# Mutating a minibinder against a DUF1579 protein

The target is a DUF1579 domain-containing protein from Cytophagales.

Target sequence: MKNVKLTLLLTLIMTVTVIATNAQTQANPCDSDKVHEFDFWIGEWDVYKFGTDTLVGHNIITAVAGGCALTENWTGGGSIGNSINKYNFAKGKWQQMWVDNSGATLLIEGGYEDGKMIMENEQPRRDGKGKVKNKITWYNNSDGTVRQFWQQSIDGGKTWVVAFDGHYKKVKGSQ

Starting binder: SEERAEELREEILDQMGRFISQVSGGELSPEEGRRVAAEMSPEELLKFKNELNIPPSPEQYEYLELLR

Predicted starting complex, target first:
Amino acid sequence: MKNVKLTLLLTLIMTVTVIATNAQTQANPCDSDKVHEFDFWIGEWDVYKFGTDTLVGHNIITAVAGGCALTENWTGGGSIGNSINKYNFAKGKWQQMWVDNSGATLLIEGGYEDGKMIMENEQPRRDGKGKVKNKITWYNNSDGTVRQFWQQSIDGGKTWVVAFDGHYKKVKGSQ
Amino acid sequence: SEERAEELREEILDQMGRFISQVSGGELSPEEGRRVAAEMSPEELLKFKNELNIPPSPEQYEYLELLR
């Protein structure tokens, strides 16, 4: 009777070990290079007006959905906003949905090339008198900083107005 | 500070002047648009941007906070 209980205990321990090992080998469906193109934006950031030491906000970009998407949590100067960002395989494009405390919604799409993420849209004016174009470029800088350059046009892209030009620097001790 | 408020106002007026110029179909230059914007309250400038479906800039948010 004692030898049977010891044998059952050893069998149980080996069975648990095998189960745990098998759970560790499952592939992540989002391990493609495309999914990681925006990873340079992940982190906790102090954001400065580009070319200055003027702090304009904080941004926290986090991998979510098992690494299949990024979320953004922006605060600065009374502006509060969030986005979700995903590579859409069916379209072959990156997509972002931005929302903020002005009640604005921004749905943009594009892609990564030559160290830059570029996303764009065109949406109606609220007065019904035309459209506004948005273009946002994230520069993946070699020094580990990011530049986010947002431009808008209400003349069909003939001229552009700078809406935001931010220089992202990692918060000390956030790594 | 008063210096920061002036910096923000200058940036806001420059941006708004360019939007006003675009809305005019180029009949107003950016500098003429800036002069039009200078006669508008911060709230009127926000309403103008809302009609364009353009959210407030970070500078506009910060400027309104400093005016409180």

All structures and outcomes here come from computational prediction, and real binding may differ.

## Step 1: L28I, P56M, E59Q

Problem: Binder P56 rests on target S102, while L28 and E59 make no lasting contact. What do L28I, P56M and E59Q do?

Solution: The variant is predicted to bind worse. Q59 reaches target F164, but M56 only grazes the target and binder E62 loses its backbone hydrogen bond to target G77, a possible cause.

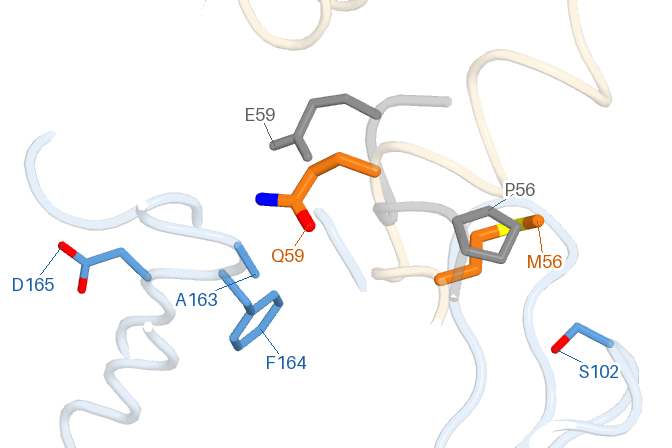
P56M and E59Q near target S102 and F164, with old side chains gray, new ones orange and target residues blue. Throughout, dashed lines are the polar contacts of just the one model drawn; only those that persist from model to model count as bonds in the text.

## Step 2: F19H, E51D, L52A, P55K

Problem: Binder F19 lies on target Q152 and V161, E51 bonds to the R126–D127 backbone, L52 meets R125 and I154, and P55 meets A104 and W150. How do these mutations fare?

Solution: Predicted affinity falls sharply, and no reliable complex emerges. Losing nonpolar surface at several sites may be responsible.

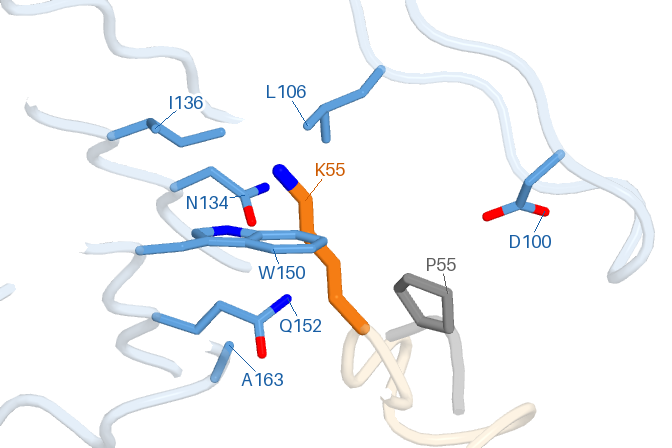
P55K near target W150 and Q152, overlaid on the parent's pose.

## Step 3: E51R, L52W, Y61H, E62Q

Problem: Binder E51 and L52 sit along target R125–D127. Y61 covers target G78 and S79 and hydrogen-bonds to N101, while E62 holds G77. What if all four change?

Solution: The calculation strongly disfavors the variant. Its placement is uncertain, so contacts cannot explain why.

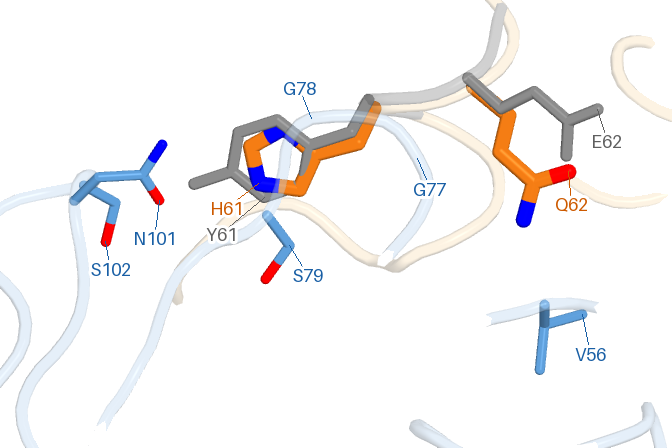
Y61H and E62Q near target G77–S79, overlaid on the parent's pose.

## Step 4: Q15K, E51R, E62D

Problem: Binder Q15 and E62 bond to the backbone of target V162 and G77, respectively, and E51 lies near the like-charged target D127. What follows from Q15K, E51R and E62D?

Solution: The modelled interface deteriorates. K15 and R51 keep their backbone partners and the charge conflict disappears, but D62 loses the G77 bond, which may outweigh that relief.

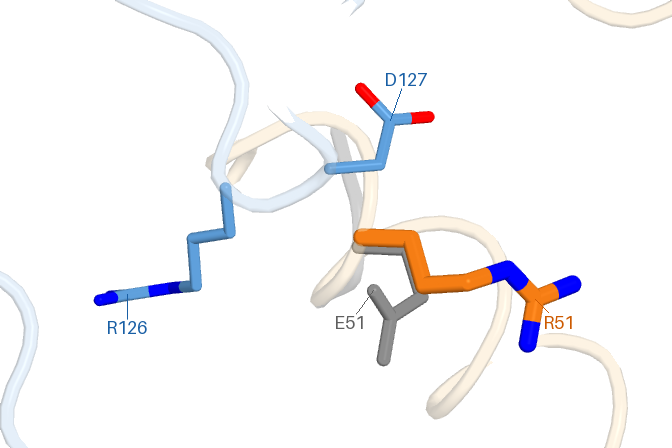
E51R beside target R126 and D127.

## Step 5: E11D, N53Q, P55A, P58H

Problem: Binder E11 forms a salt bridge with target K49, and N53 hydrogen-bonds to P124 and R126. P55 touches target A104 and W150, and P58 touches F164. How does this set compare?

Solution: It underperforms in silico. D11 keeps the bridge and H58 adds target W74, but Q53 loses the P124 bond and A55 leaves W150, suggesting a looser binder loop.

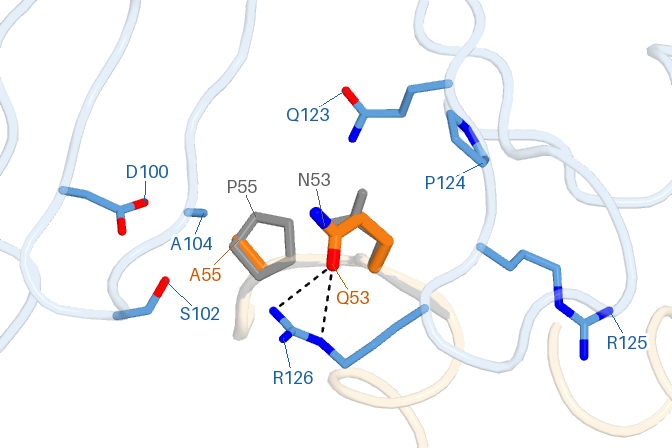
N53Q and P55A near target A104 and Q123–R126.

## Step 6: L45I, E59Q, Y61F

Problem: Binder L45 and E59 have no steady partners. Y61 lies on target G78 and S79 and hydrogen-bonds to N101. What happens with L45I, E59Q and Y61F?

Solution: Predicted affinity rises, and this becomes the parent sequence. F61 has no hydroxyl but packs against target G78, S79, N101 and S102. I45 makes no steady contact and Q59 only brushes target A163, so ring packing is a plausible, though unisolated, cause.

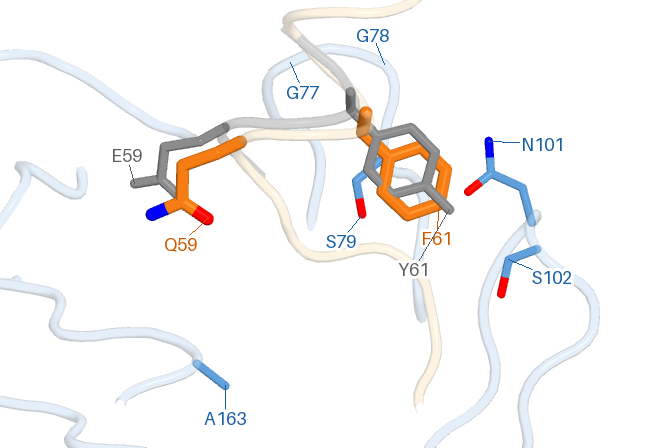
Y61F and E59Q near target G78, S79, N101 and A163.

## Step 7: E11L, N53D, F61L

Problem: Binder E11 pairs with target K49, N53 engages Q123–R126, and F61 spans G78, S79, N101 and S102. What do E11L, N53D and F61L bring?

Solution: The variant is predicted to bind much worse. D53 gains a salt bridge to target R126 but loses Q123–R125. L11 cannot pair with K49, and L61 keeps only S79 and S102. The new bridge apparently cannot repay these losses.

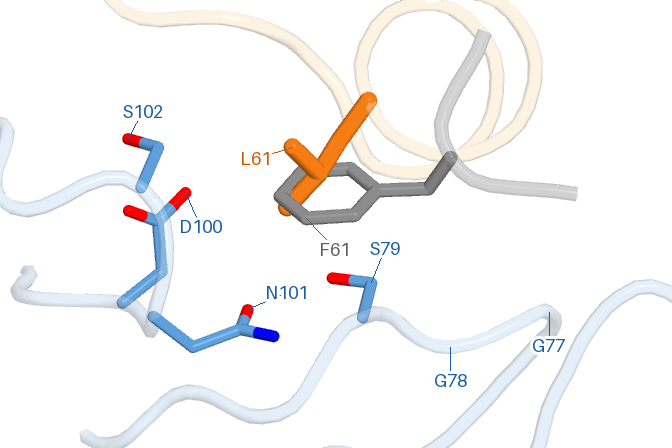
F61L near target S79 and S102.

## Step 8: Q15R, F61H, E62N

Problem: Binder Q15 meets target V161 and V162, F61 covers the patch around S79, and E62 holds G77. How does the complex respond to these replacements?

Solution: The modelled interface deteriorates badly, leaving no dependable pose. Histidine may be too small and polar for position 61, but the mutations cannot be separated.

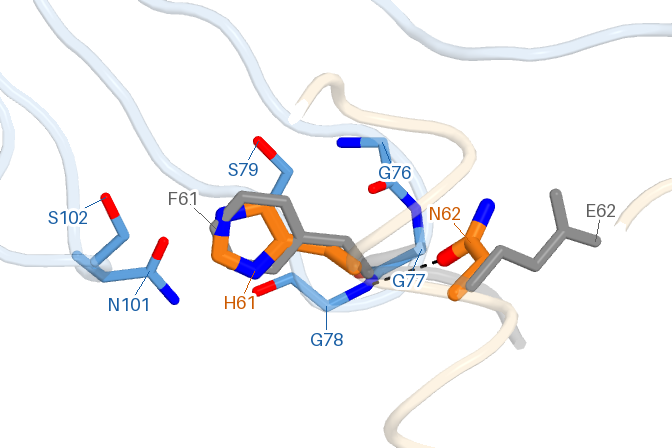
F61H and E62N near target G77–S79 and N101.

## Step 9: E51R, N53S, P56A, E65Q

Problem: Binder E51 and N53 together engage target Q123–D127. P56 touches target S102 and E65 touches G78. What is the effect of mutating all four?

Solution: Predicted affinity drops steeply. R51 keeps its backbone bonds, and S53 bonds to the backbone of target P124 and R126 but loses asparagine's packing. A56 and Q65 make only glancing contact. Reduced packing probably contributes.

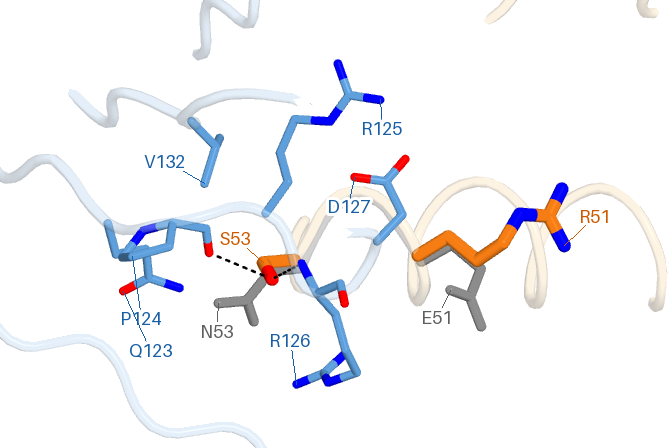
N53S and E51R along target Q123–D127.

## Step 10: E11D, L52S, E62D

Problem: Binder E11 pairs with target K49, L52 leans on R125 and I154, and E62 holds G77. What happens when each is shortened?

Solution: The variant underperforms heavily in silico and has no trustworthy pose. Serine removes leucine's nonpolar bulk, one possible cause.

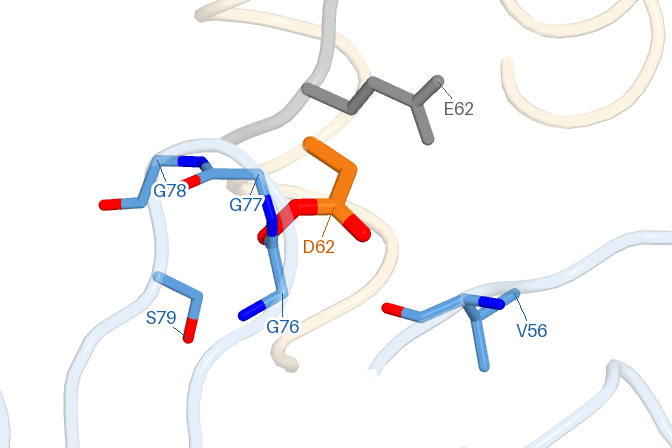
E62D near target G76–G78.

## Step 11: A5L, P56M, Q60M, L67A

Problem: Of binder A5, P56, Q60 and L67, only P56 steadily touches the target, at S102. What does this combination do?

Solution: The modelled interface improves, giving a new parent sequence. M56 makes only light contact, and the other new residues make no steady contact. Nearby, binder I54 gains target I154, P55 bonds to Q152 and S57 to the A163 backbone, although some contacts are lost. The loop may settle better, but P56M also appears in the unfavorable step 1, so it cannot take the credit alone.

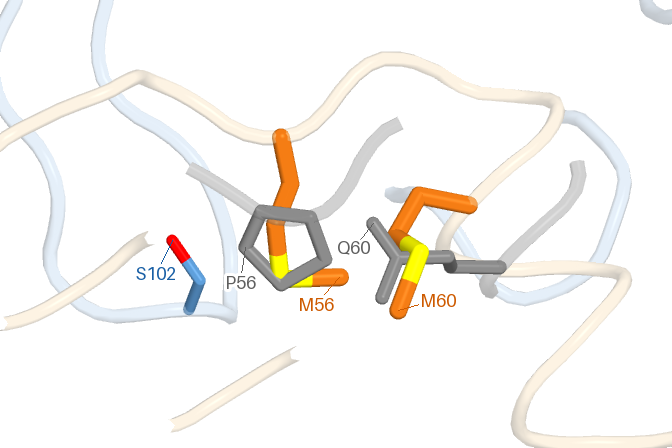
P56M and Q60M, with target S102.

## Step 12: E51R, N53L, F61Y, E62G

Problem: Binder E51 and N53 hold target Q123–D127, F61 covers G78, S79 and D100–S102, and E62 bonds to G77. How does this variant, with tyrosine restored, fare?

Solution: It is strongly disfavored by the calculation, with no reliable placement. Leucine cannot make asparagine's side-chain hydrogen bonds, and glycine may loosen the helix.

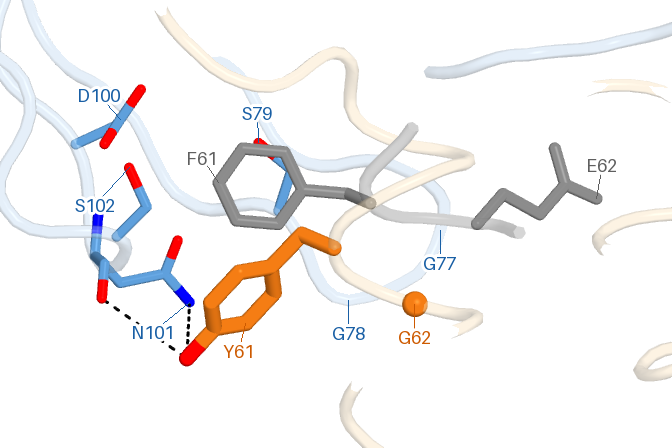
F61Y and E62G near target G77–S79 and D100–S102.

## Step 13: Q22S, P55G, Q59L

Problem: Binder Q22 bonds to target I154 and T159 and packs against I154 and D155. P55 meets target N134, W150 and Q152, while Q59 skims A163–D165. What do these mutations change?

Solution: Predicted affinity falls a long way. L59 finds target V56, but G55 loses steady contact. S22 still bonds to target T159 yet loses glutamine's bonds to the backbone, probably for lack of reach.

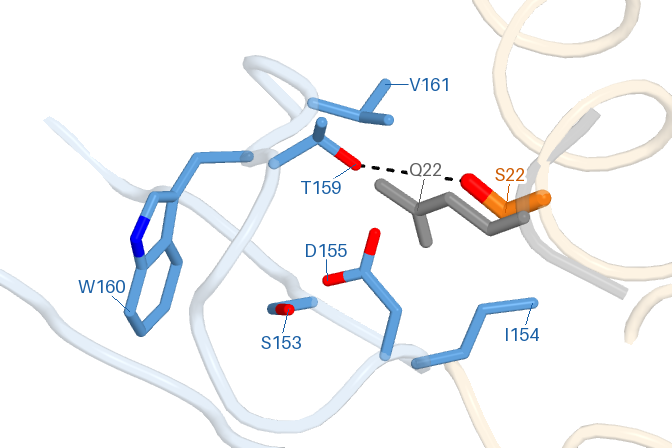
Q22S near target I154, D155 and T159.

## Step 14: Q15A, E51Y, L52Y, P55L

Problem: Binder Q15 bonds to target V162, E51 and L52 line R125–D127, and P55 lies against W150. What comes of an alanine, two tyrosines and a leucine here?

Solution: The variant is predicted to bind far worse, and its pose is unresolved. Crowding and the removal of Q15's amide are both possible reasons.

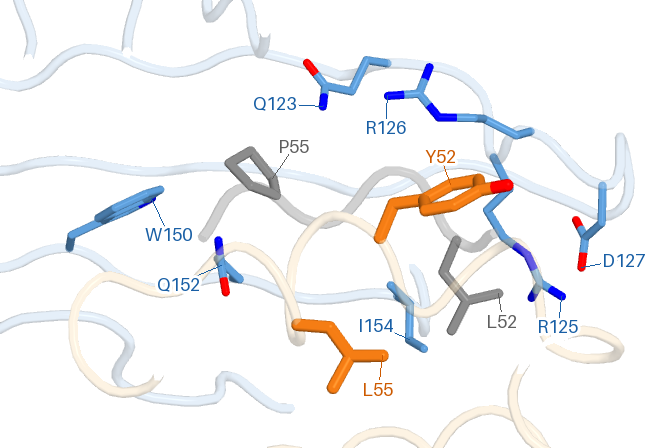
P55L and L52Y near target W150 and R125, overlaid on the parent's pose.

## Step 15: V23A, E51K, P55S

Problem: Binder V23 touches target I154, E51 bonds to R126 and D127, and P55 meets N134, W150 and Q152. Where do these mutations leave the design?

Solution: Predicted affinity is about unchanged, and the parent sequence stays. A23 only grazes I154, but K51 keeps the backbone bonds and S55 still contacts W150. Since backbone bonds need no particular side chain, position 51 may be fairly permissive.

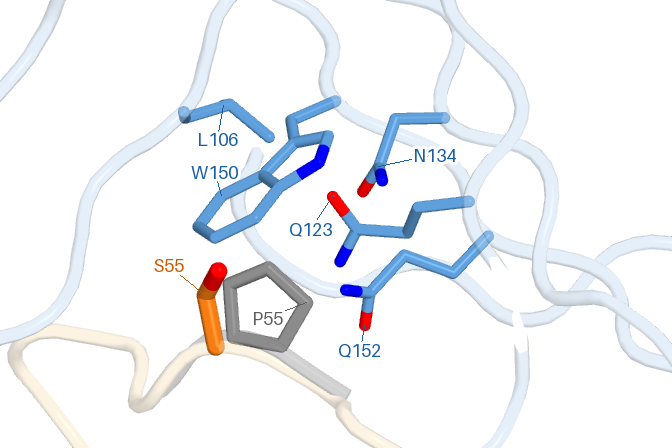
P55S near target W150 and Q152.

## Step 16: E11D, F19N, L52V

Problem: Binder E11 pairs with target K49, F19 spans Q152, I154 and V161, and L52 touches R125. How do smaller residues perform?

Solution: They underperform greatly in silico. D11 keeps the salt bridge and V52 touches both R125 and I154, but N19 retains only I154. The missing aromatic ring is the likeliest explanation.

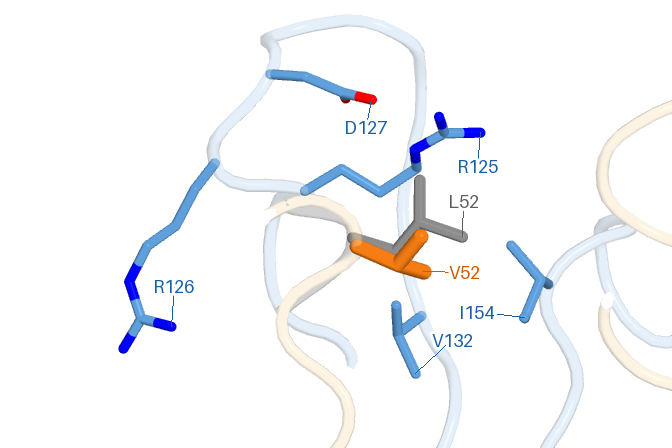
L52V near target R125 and I154.

## Step 17: E11D, S57R, F61S

Problem: Binder E11 pairs with target K49, S57 bonds to A163, and F61 covers G78, S79 and D100–S102. What results from E11D, S57R and F61S?

Solution: The modelled interface deteriorates severely. D11 and R57 keep their partners. S61 gains a bond to the target G77 backbone but packs only against G78, suggesting that broad coverage matters more here.

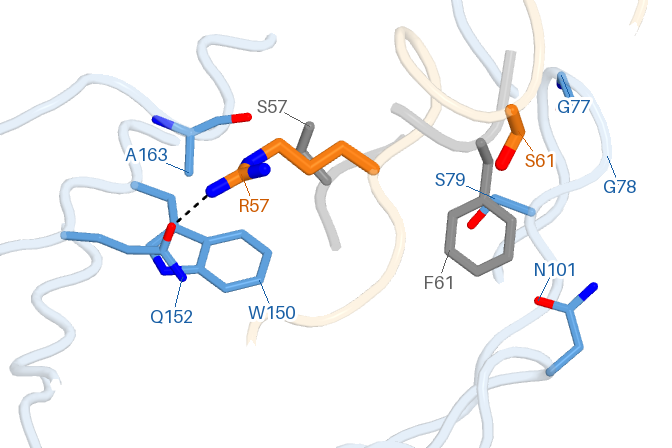
F61S and S57R near target G77, G78 and A163.

## Step 18: E51Q, N53E, Q59L, E62L

Problem: Binder E51 and N53 engage target Q123–D127, Q59 brushes A163–D165, and E62 holds G77. How does this set fare?

Solution: The calculation strongly disfavors it and yields no credible pose. Glutamate lacks asparagine's side-chain hydrogen-bond donor, which may contribute.

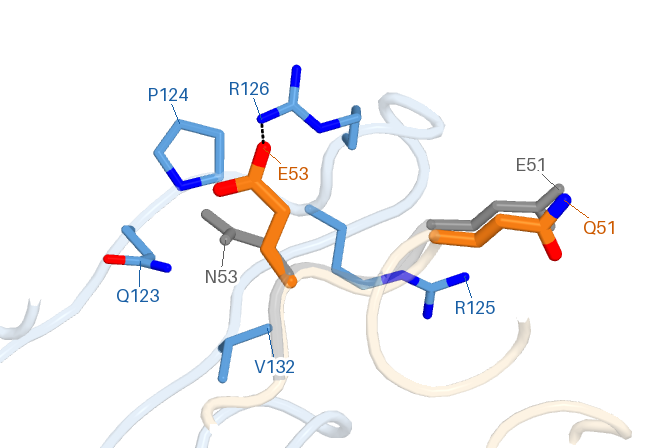
N53E and E51Q along target Q123–R126.

## The resulting design

The best design is the parent sequence from step 11, carrying A5L, L45I, P56M, E59Q, Q60M, Y61F and L67A. It is predicted to bind far better than the starting binder, with a confidently modelled interface.

Final binder: SEERLEELREEILDQMGRFISQVSGGELSPEEGRRVAAEMSPEEILKFKNELNIPMSPQMFEYLELAR

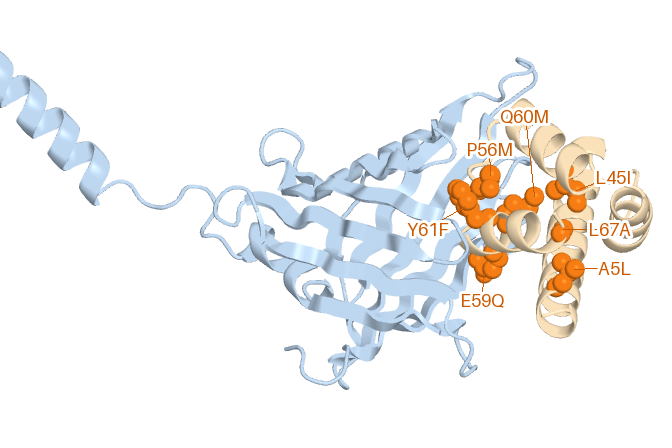
The final complex, with the target pale blue, the binder pale orange and mutated side chains as orange spheres.

## What this target wants

Because mutations come in groups, each positional preference is an inference. The predictions favor phenylalanine at binder position 61, spread over target G78, S79 and D100–S102, and at 19, against target Q152, I154 and V161. They also favor amides that reach the target backbone: binder Q15 to V162, Q22 to I154 and T159, and N53 to P124.

Binder L52 and I54 supply nonpolar packing, P55 rests on target W150, and S57 bonds to target A163. Binder E11 pairs with target K49, and E62 holds the target G77 backbone. Positions 23, 51 and 55 tolerate alanine, lysine and serine together.

The calculations argue against smaller or more polar residues at 19 and 61, and every variant that replaces binder L52, N53 or E62 is disfavored. Above all, they discourage trading broad packing and backbone bonds for an isolated salt bridge or hydrogen bond.